# Fitting a minibinder to a DUF1579 domain

An arginine reaches out from a loop of the DUF1579 domain-containing protein of Actinoallomurus iriomotensis, placing a positive charge beside a largely hydrophobic patch of β-sheet. Our 64-residue minibinder covers this site with its second helix and lays its first strand along the sheet's edge. All structures and binding effects here are computed, not measured.

Target: MADVGDDMSDERAALNRRRLLRTGAVAAPAGLAATLLGGLAASADAETDTSGSLVGSWAVTITFPGSTQESERGLFAFMPGGVIIETNTRSKYPGIGSWRMTGASTFAFVFREQAFDATGAYVGEIHVAQTGRLTSSTAFTCDGTGTIHDPSGNPVTTVTSHGDAVRYTTADTT

Starting binder: MQEIKFSGYTEEKIREAFKEQFGDDYEIYFVDGDEDYAFSVVSNDDKQLTFDEVFEFIAKLKSN

Computed backbone of the complex, before any changes:
Amino acid sequence: MADVGDDMSDERAALNRRRLLRTGAVAAPAGLAATLLGGLAASADAETDTSGSLVGSWAVTITFPGSTQESERGLFAFMPGGVIIETNTRSKYPGIGSWRMTGASTFAFVFREQAFDATGAYVGEIHVAQTGRLTSSTAFTCDGTGTIHDPSGNPVTTVTSHGDAVRYTTADTT
Amino acid sequence: MQEIKFSGYTEEKIREAFKEQFGDDYEIYFVDGDEDYAFSVVSNDDKQLTFDEVFEFIAKLKSN
């Protein structure tokens, strides 16, 4: 049946009122001053999550455990709305993908990065999938894989990778 | 050991292209009974093919 006995202590009548407040946008739009204070607290929680937010620009050192492949330096941009764009020192072409938070400080992202040979012919793409954790407001680590796909979309091989990232902002003038 | 899979090529074509690109730097072993050709790359050291080496190999297979 459900995953858990109900957590608690909820009285049905009290829960009824509190559920209506939680579920009802009606209380928020028709808010009294106390409701406005509750709304401000909710907004403060969202902005507090911003200090642990992945949104922004990151310098990433990408390494390949168990491989002799040389490390890469990446620049990753995580945008509001769940889009990631990345560059790195190996590829001429950026990767584009999606990201989401999976917990208070944990996240997942994927991206795809097209590859072309010296004549400009398409030779496939790398599909990257990573999970990671913010270790501070300015640092994260991540681990995952990159899978090469040929031009027909078939998977060819998979490589394990690791990233260590440091945030940069307009405050980084030097 | 690195596992690599290509569809639509014979073992002979893969071996020819692989030797042309990598010479004798690696040994490759094909997996019998699989669809159209998975193989494992085993180096004399602990080398694996890099992303760029794999893409170059894809290009070479397509041109052959």

Mutations are always in the binder. Each design is compared with the parent sequence, the best one so far.

## The edge strand and the helix face

The first design is K5D+Q48L. Binder K5 hydrogen-bonds backbone to backbone with target V156, while Q48 grazes the target's G66, S67 and T68. The modeled complex suggests much looser binding, and the parent stays. No reliable pose emerges. Aspartate is a poor strand former and may disturb the pairing, though leucine could also suit the polar loop badly.

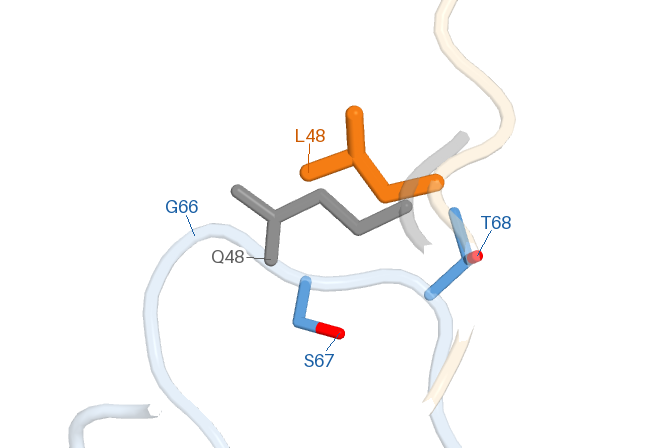
Q48L laid onto the parent's pose near target G66, S67 and T68, with the old side chain gray, the new one orange and target residues blue. Throughout, dashed lines are the polar contacts of just the one model drawn; a bond that most other predictions lack is treated as absent in the text.

In E3L+I58F, E3 makes a backbone hydrogen bond to target T157, and I58 rests on target V123, D150 and P151. The predicted verdict is reduced binding. L3 keeps the bond, but F58 trades those partners for target V156, and binder K62 leaves target P151. The ring may be too bulky here.

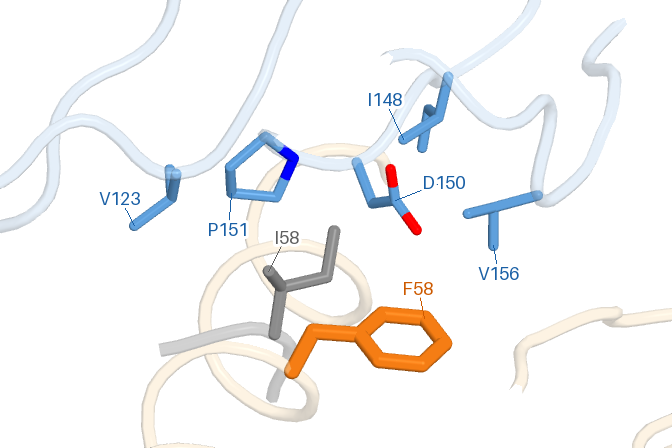
I58F among target V123, I148, D150, P151 and V156.

L49Y+A59G changes L49, which has no lasting target contact, and A59, which sits against target D117. Given these mutations, the binder is predicted to bind worse. Y49 finds no partner, and G59 only skims target D117 and V123. Glycine removes a packing methyl group and may destabilize the helix.

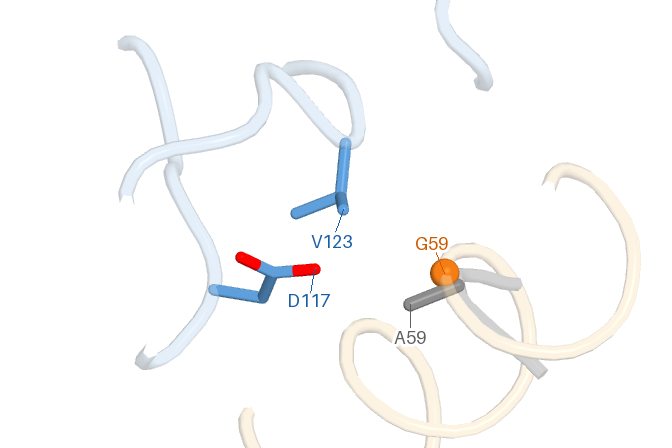
A59G beside target D117 and V123.

E3I+L49A revisits E3, bonded to target T157, and the noncontacting L49. Checked in silico, it looks like a large downgrade. I3 retains the backbone bond and A49 brushes target Q69, so the contacts do not explain the loss. Perhaps L49 supports the binder's own fold.

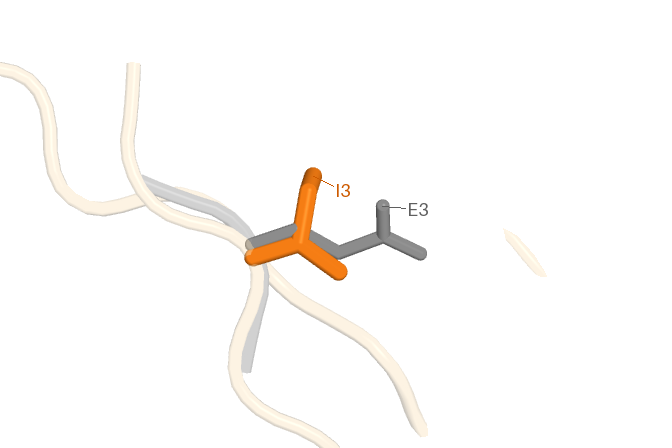
E3I, with the old binder laid onto the new pose and no target residue close enough to draw.

Q2Y+F55V replaces Q2, which hardly reaches target T157, and F55, which fills a pocket of target A115, V123, G124, E125, I126 and I148. Put simply, the binder is predicted to stick far less tightly. It has no dependable pose. Valine probably leaves the pocket underfilled, although Q2Y may contribute.

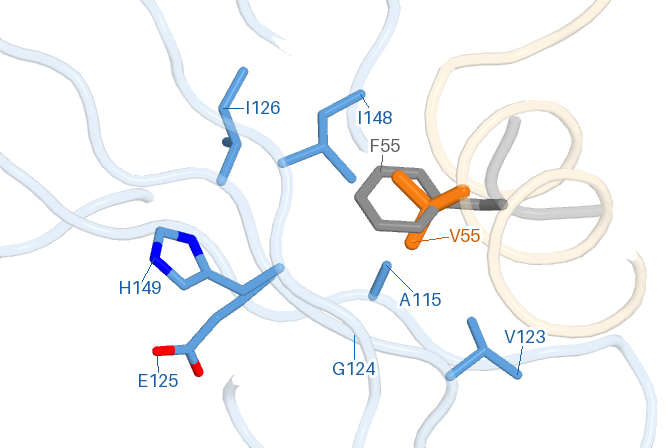
F55V at target A115, V123, G124, E125, I126 and I148.

## The start of the second helix

In I4F+F51P, I4 lightly touches target V156 and T157. F51 lies against target F64, Q69, R90, I126, I148 and V159, and its backbone hydrogen-bonds to Q69. Following these mutations, the binder is expected to bind about as tightly as the parent, which stays. F4 now packs against target T157, while P51 keeps only I126 and I148. Proline fits a helix's first turn but has no backbone NH to donate, and a gain at position 4 may offset the loss.

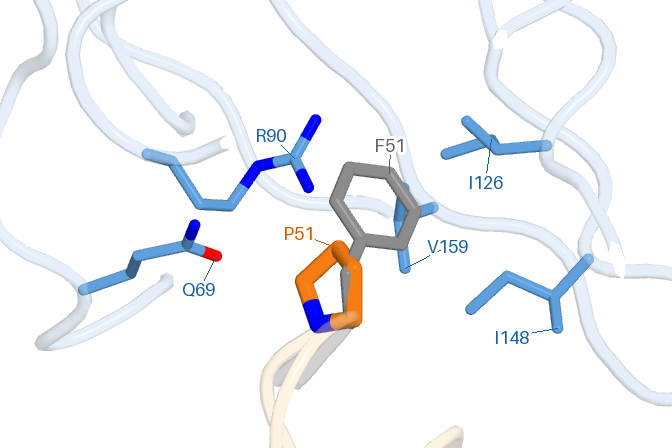
F51P near target Q69, R90, I126, I148 and V159, with the old binder laid onto the new pose.

T50V+F55R alters T50, which leans on target Q69, and the pocket-filling F55. The model suggests much weaker binding, with no trustworthy pose. Burying arginine's charge among hydrophobic residues is probably costly, and valine lacks the hydroxyl with which threonine can cap a helix.

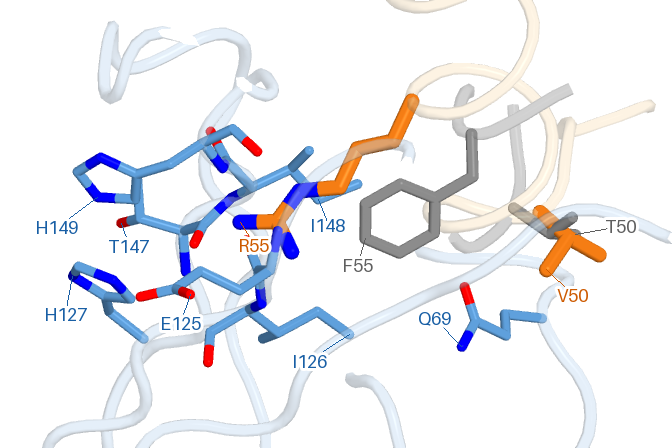
F55R and T50V laid onto the parent's pose near target Q69, E125, I126 and I148.

Next is D52V+V54A. D52 forms a salt bridge with target R90, and V54 contacts target I148 and T157. The computed verdict is greatly reduced binding. The model cannot place the binder reliably, plausibly because a polar partner for R90 and some hydrophobic packing disappear together.

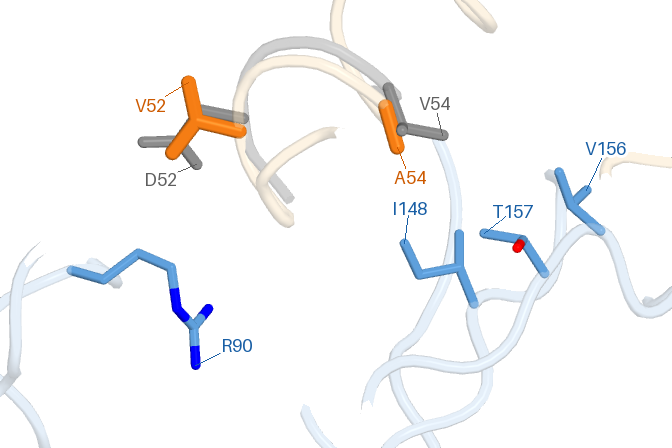
V54A and D52V near target R90, I148, V156 and T157.

Q48D+F51P changes Q48, at the fringe of the target's G66–T68 loop, and the broadly packed F51. With this pair, the binder is expected to bind much as before, so the parent stays. D48 just reaches target S67, P51 contacts target Q69, R90 and I148, and F55 loses target I126. An aromatic ring at 51 seems dispensable, though the accompanying mutations could mask a cost.

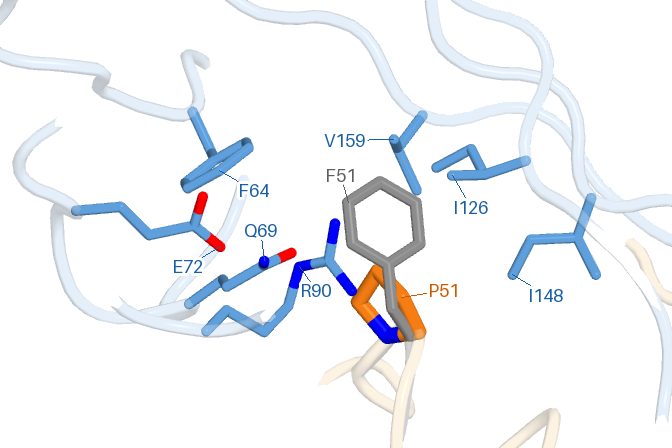
F51P among target F64, Q69, R90, I126, I148 and V159.

## The loop and the hydrophobic patch

In S7T+Q48D, S7 grazes target N154 and Q48 grazes the target's G66–T68 loop. In silico this looks like an upgrade, and it becomes the parent sequence. T7 packs against target N154, while D48 hydrogen-bonds to target S67 and, through backbone, to T68. Binder T50 loses target Q69. Threonine suits strands and aspartate suits a hydroxyl-rich loop, but D48 makes no such bonds alongside P51, so context probably matters and neither mutation earns sole credit.

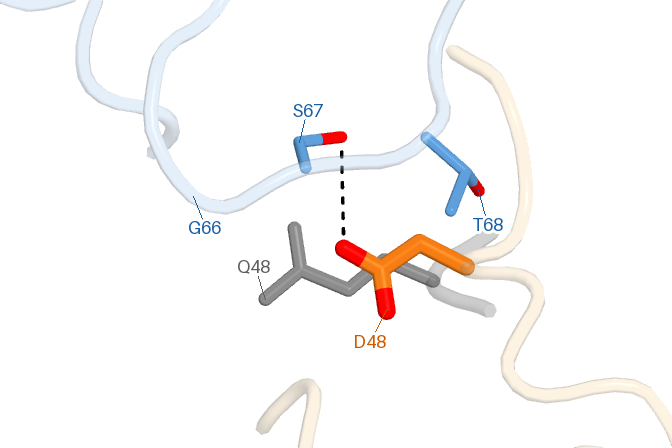
Q48D beside target G66, S67 and T68.

I4F+F51I replaces I4, barely in reach of target V156 and T157, and F51, which spans the patch from target F64 to V159. In short, the binder is predicted to stick more tightly, and both mutations are carried forward. F4 packs against target T157, and I51 keeps all of phenylalanine's contacts, including the bond to target Q69. Binder T50 regains Q69 and I58 gains target V156, while F55 loses target I126. A compact hydrophobic side chain may let the helix seat better, with F4 possibly helping.

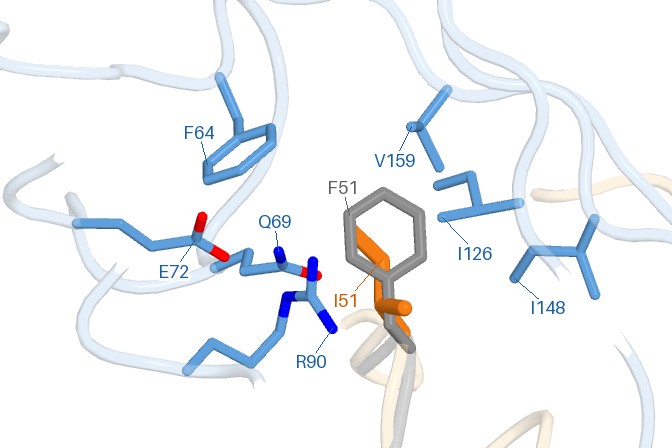
F51I among target F64, Q69, R90, I126, I148 and V159.

I51N+F55L changes both I51, on that patch, and F55, in the pocket between target A115 and I148. After these mutations, the binder is expected to bind less tightly. The pose shifts: N51 retains only target I148, L55 only target A115 and V123, and T50 leaves target Q69. A polar amide and a smaller pocket residue probably cover this surface poorly.

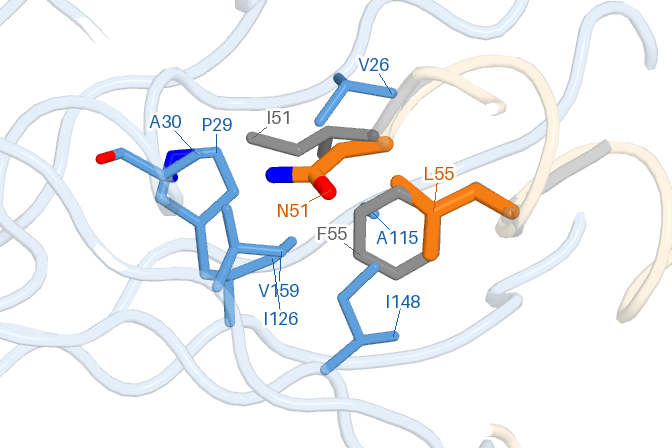
I51N and F55L with target V26, P29, A30, A115, I126, I148 and V159, the old binder laid onto the new pose.

S40A+F55Y involves S40, which has no stable target contact, and F55, against target A115, V123, G124, E125 and I148. The modeled complex suggests tighter binding, making this the new parent. Y55 preserves that packing and adds a hydrogen bond to the backbone of target I126, a residue that I51 no longer touches. The hydroxyl is the likely benefit, although A40, still away from the target, could help the fold.

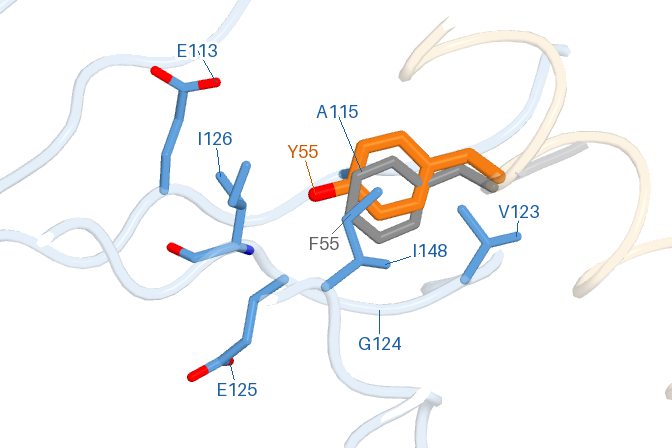
F55Y near target A115, V123, G124, E125, I126 and I148, with the old binder laid onto the new pose.

## Around the helix and its flanks

In D34N+V54T, D34 makes no steady contact, and V54 touches target I148 and T157. The predicted verdict is essentially unchanged binding, so neither mutation is kept. N34 stays clear of the target, and T54 holds I148 but loses T157. Threonine's valine-like shape probably suffices.

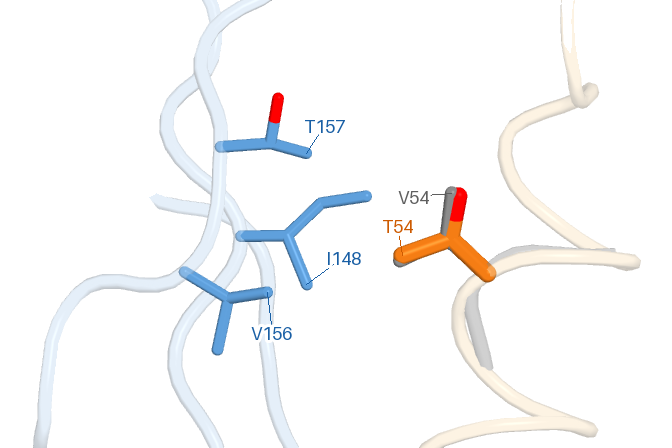
V54T near target I148, V156 and T157.

G33I+D52N pairs the noncontacting G33 with D52, the salt-bridge partner of target R90. So modified, the binder is predicted to bind about the same, and the parent stays. I33 makes no contact, while N52 still packs against R90 and hydrogen-bonds to its backbone. A polar contact can apparently stand in for the charge pair.

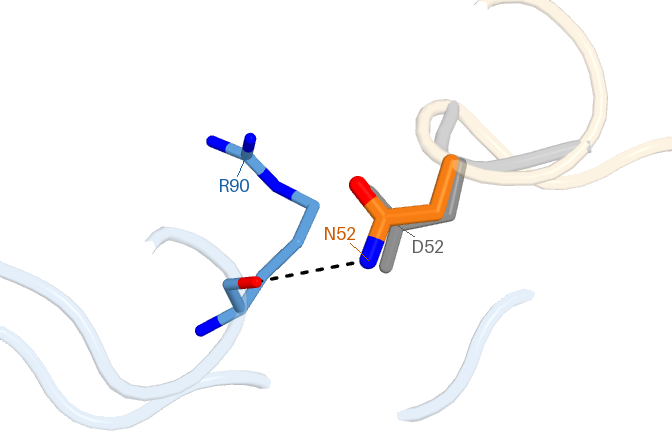
D52N beside target R90.

E3K+F39Y changes E3, backbone-bonded to target T157, and F39, which has no regular target partner. Checked computationally, it looks like a wash and is not kept. K3 preserves the bond, and Y39 gains no lasting contact. Either charge seems acceptable at position 3, whereas both designs with a hydrophobic residue there fare worse.

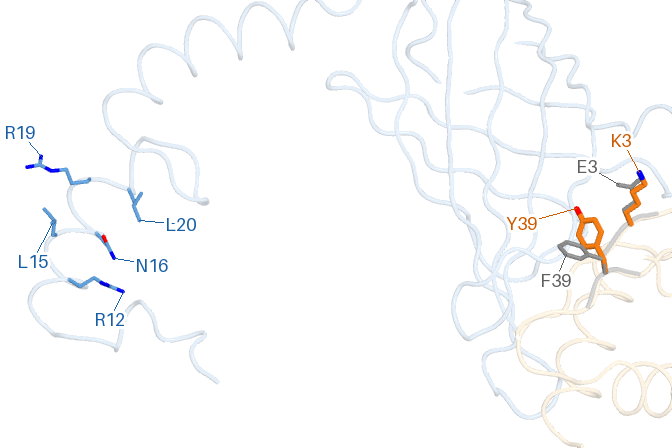
E3K and F39Y with target R12, L15, N16, R19 and L20.

In K47R+L49E, K47 skims target T68 and L49 skims target Q69. Put simply, the binder is predicted to stick far less tightly. No convincing pose remains, which such faint contacts cannot explain. Every design replacing L49 has lost ground, hinting that it braces the binder's loop, though it never changes alone.

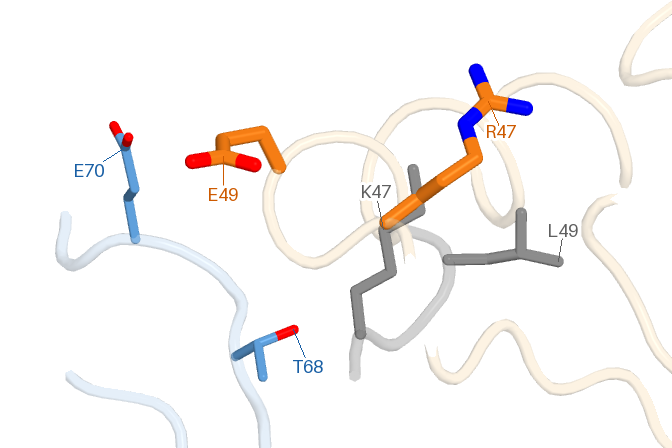
L49E and K47R laid onto the parent's pose near target T68 and E70.

D46N+I51W alters D46, which brushes target T68, and I51, against target F64, Q69, R90, I148 and V159. Following these mutations, binding is expected to weaken, and the parent stays. N46 still brushes T68. W51 keeps the packing partners but loses the backbone bond to Q69, while D52 stops packing against target R90 and V54 against target T157. The large indole may prop the helix away.

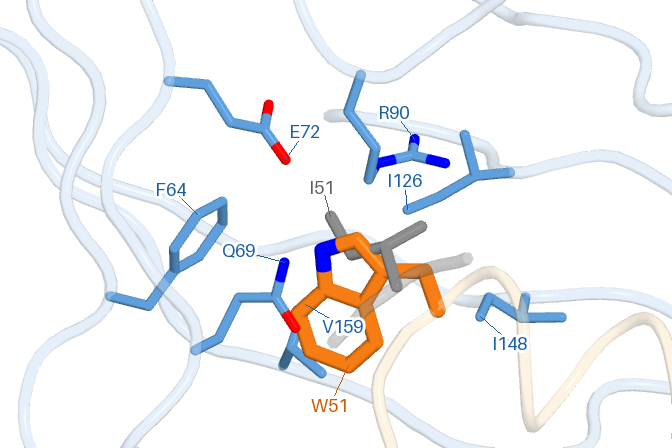
I51W among target F64, Q69, R90, I126, I148 and V159.

Y37P+I58V changes Y37, with no persistent target contact, and I58, against target D150, P151 and V156. The model suggests no real change in binding, so the parent stays. P37 makes no contact, and V58 loses only P151. A slightly smaller aliphatic residue seems adequate here.

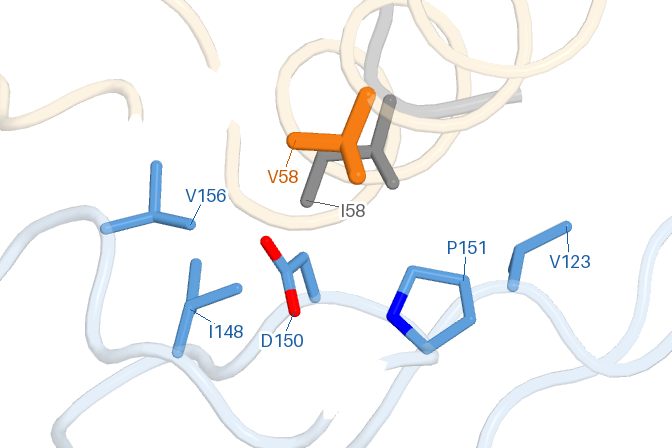
I58V near target V123, I148, D150, P151 and V156.

## The whole interface

The best design carries I4F+S7T+S40A+Q48D+F51I+F55Y. It is predicted to bind far better than the starting binder, with a confidently modeled interface.

Final binder: MQEFKFTGYTEEKIREAFKEQFGDDYEIYFVDGDEDYAFAVVSNDDKDLTIDEVYEFIAKLKSN

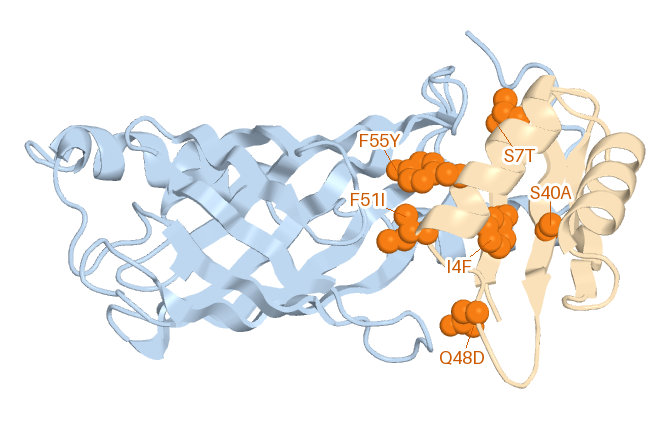
The final complex, with the target pale blue, the binder pale orange and side chains that differ from the start as orange spheres.

The predictions favor a helix anchored by binder positions 51 and 55. At 51 they favor a compact hydrophobic residue, isoleucine, that covers target F64, I148 and V159 while its backbone bonds to Q69. At 55 they favor an aromatic ring, preferably tyrosine, which can hydrogen-bond to the backbone of target I126. Beside these, the binder does well with aspartate or asparagine at 52 against target R90, valine or threonine at 54, and isoleucine or valine at 58.

On the flanks, the predictions favor backbone bonds from binder positions 3 and 5 to target T157 and V156, with F4 and T7 adding packing, and aspartate at 48 facing target S67 and T68. They argue against smaller or charged residues at 55, tryptophan or asparagine at 51, phenylalanine at 58, hydrophobic residues at 3, and replacing L49. Because mutations always come in pairs, each single-position preference remains an inference.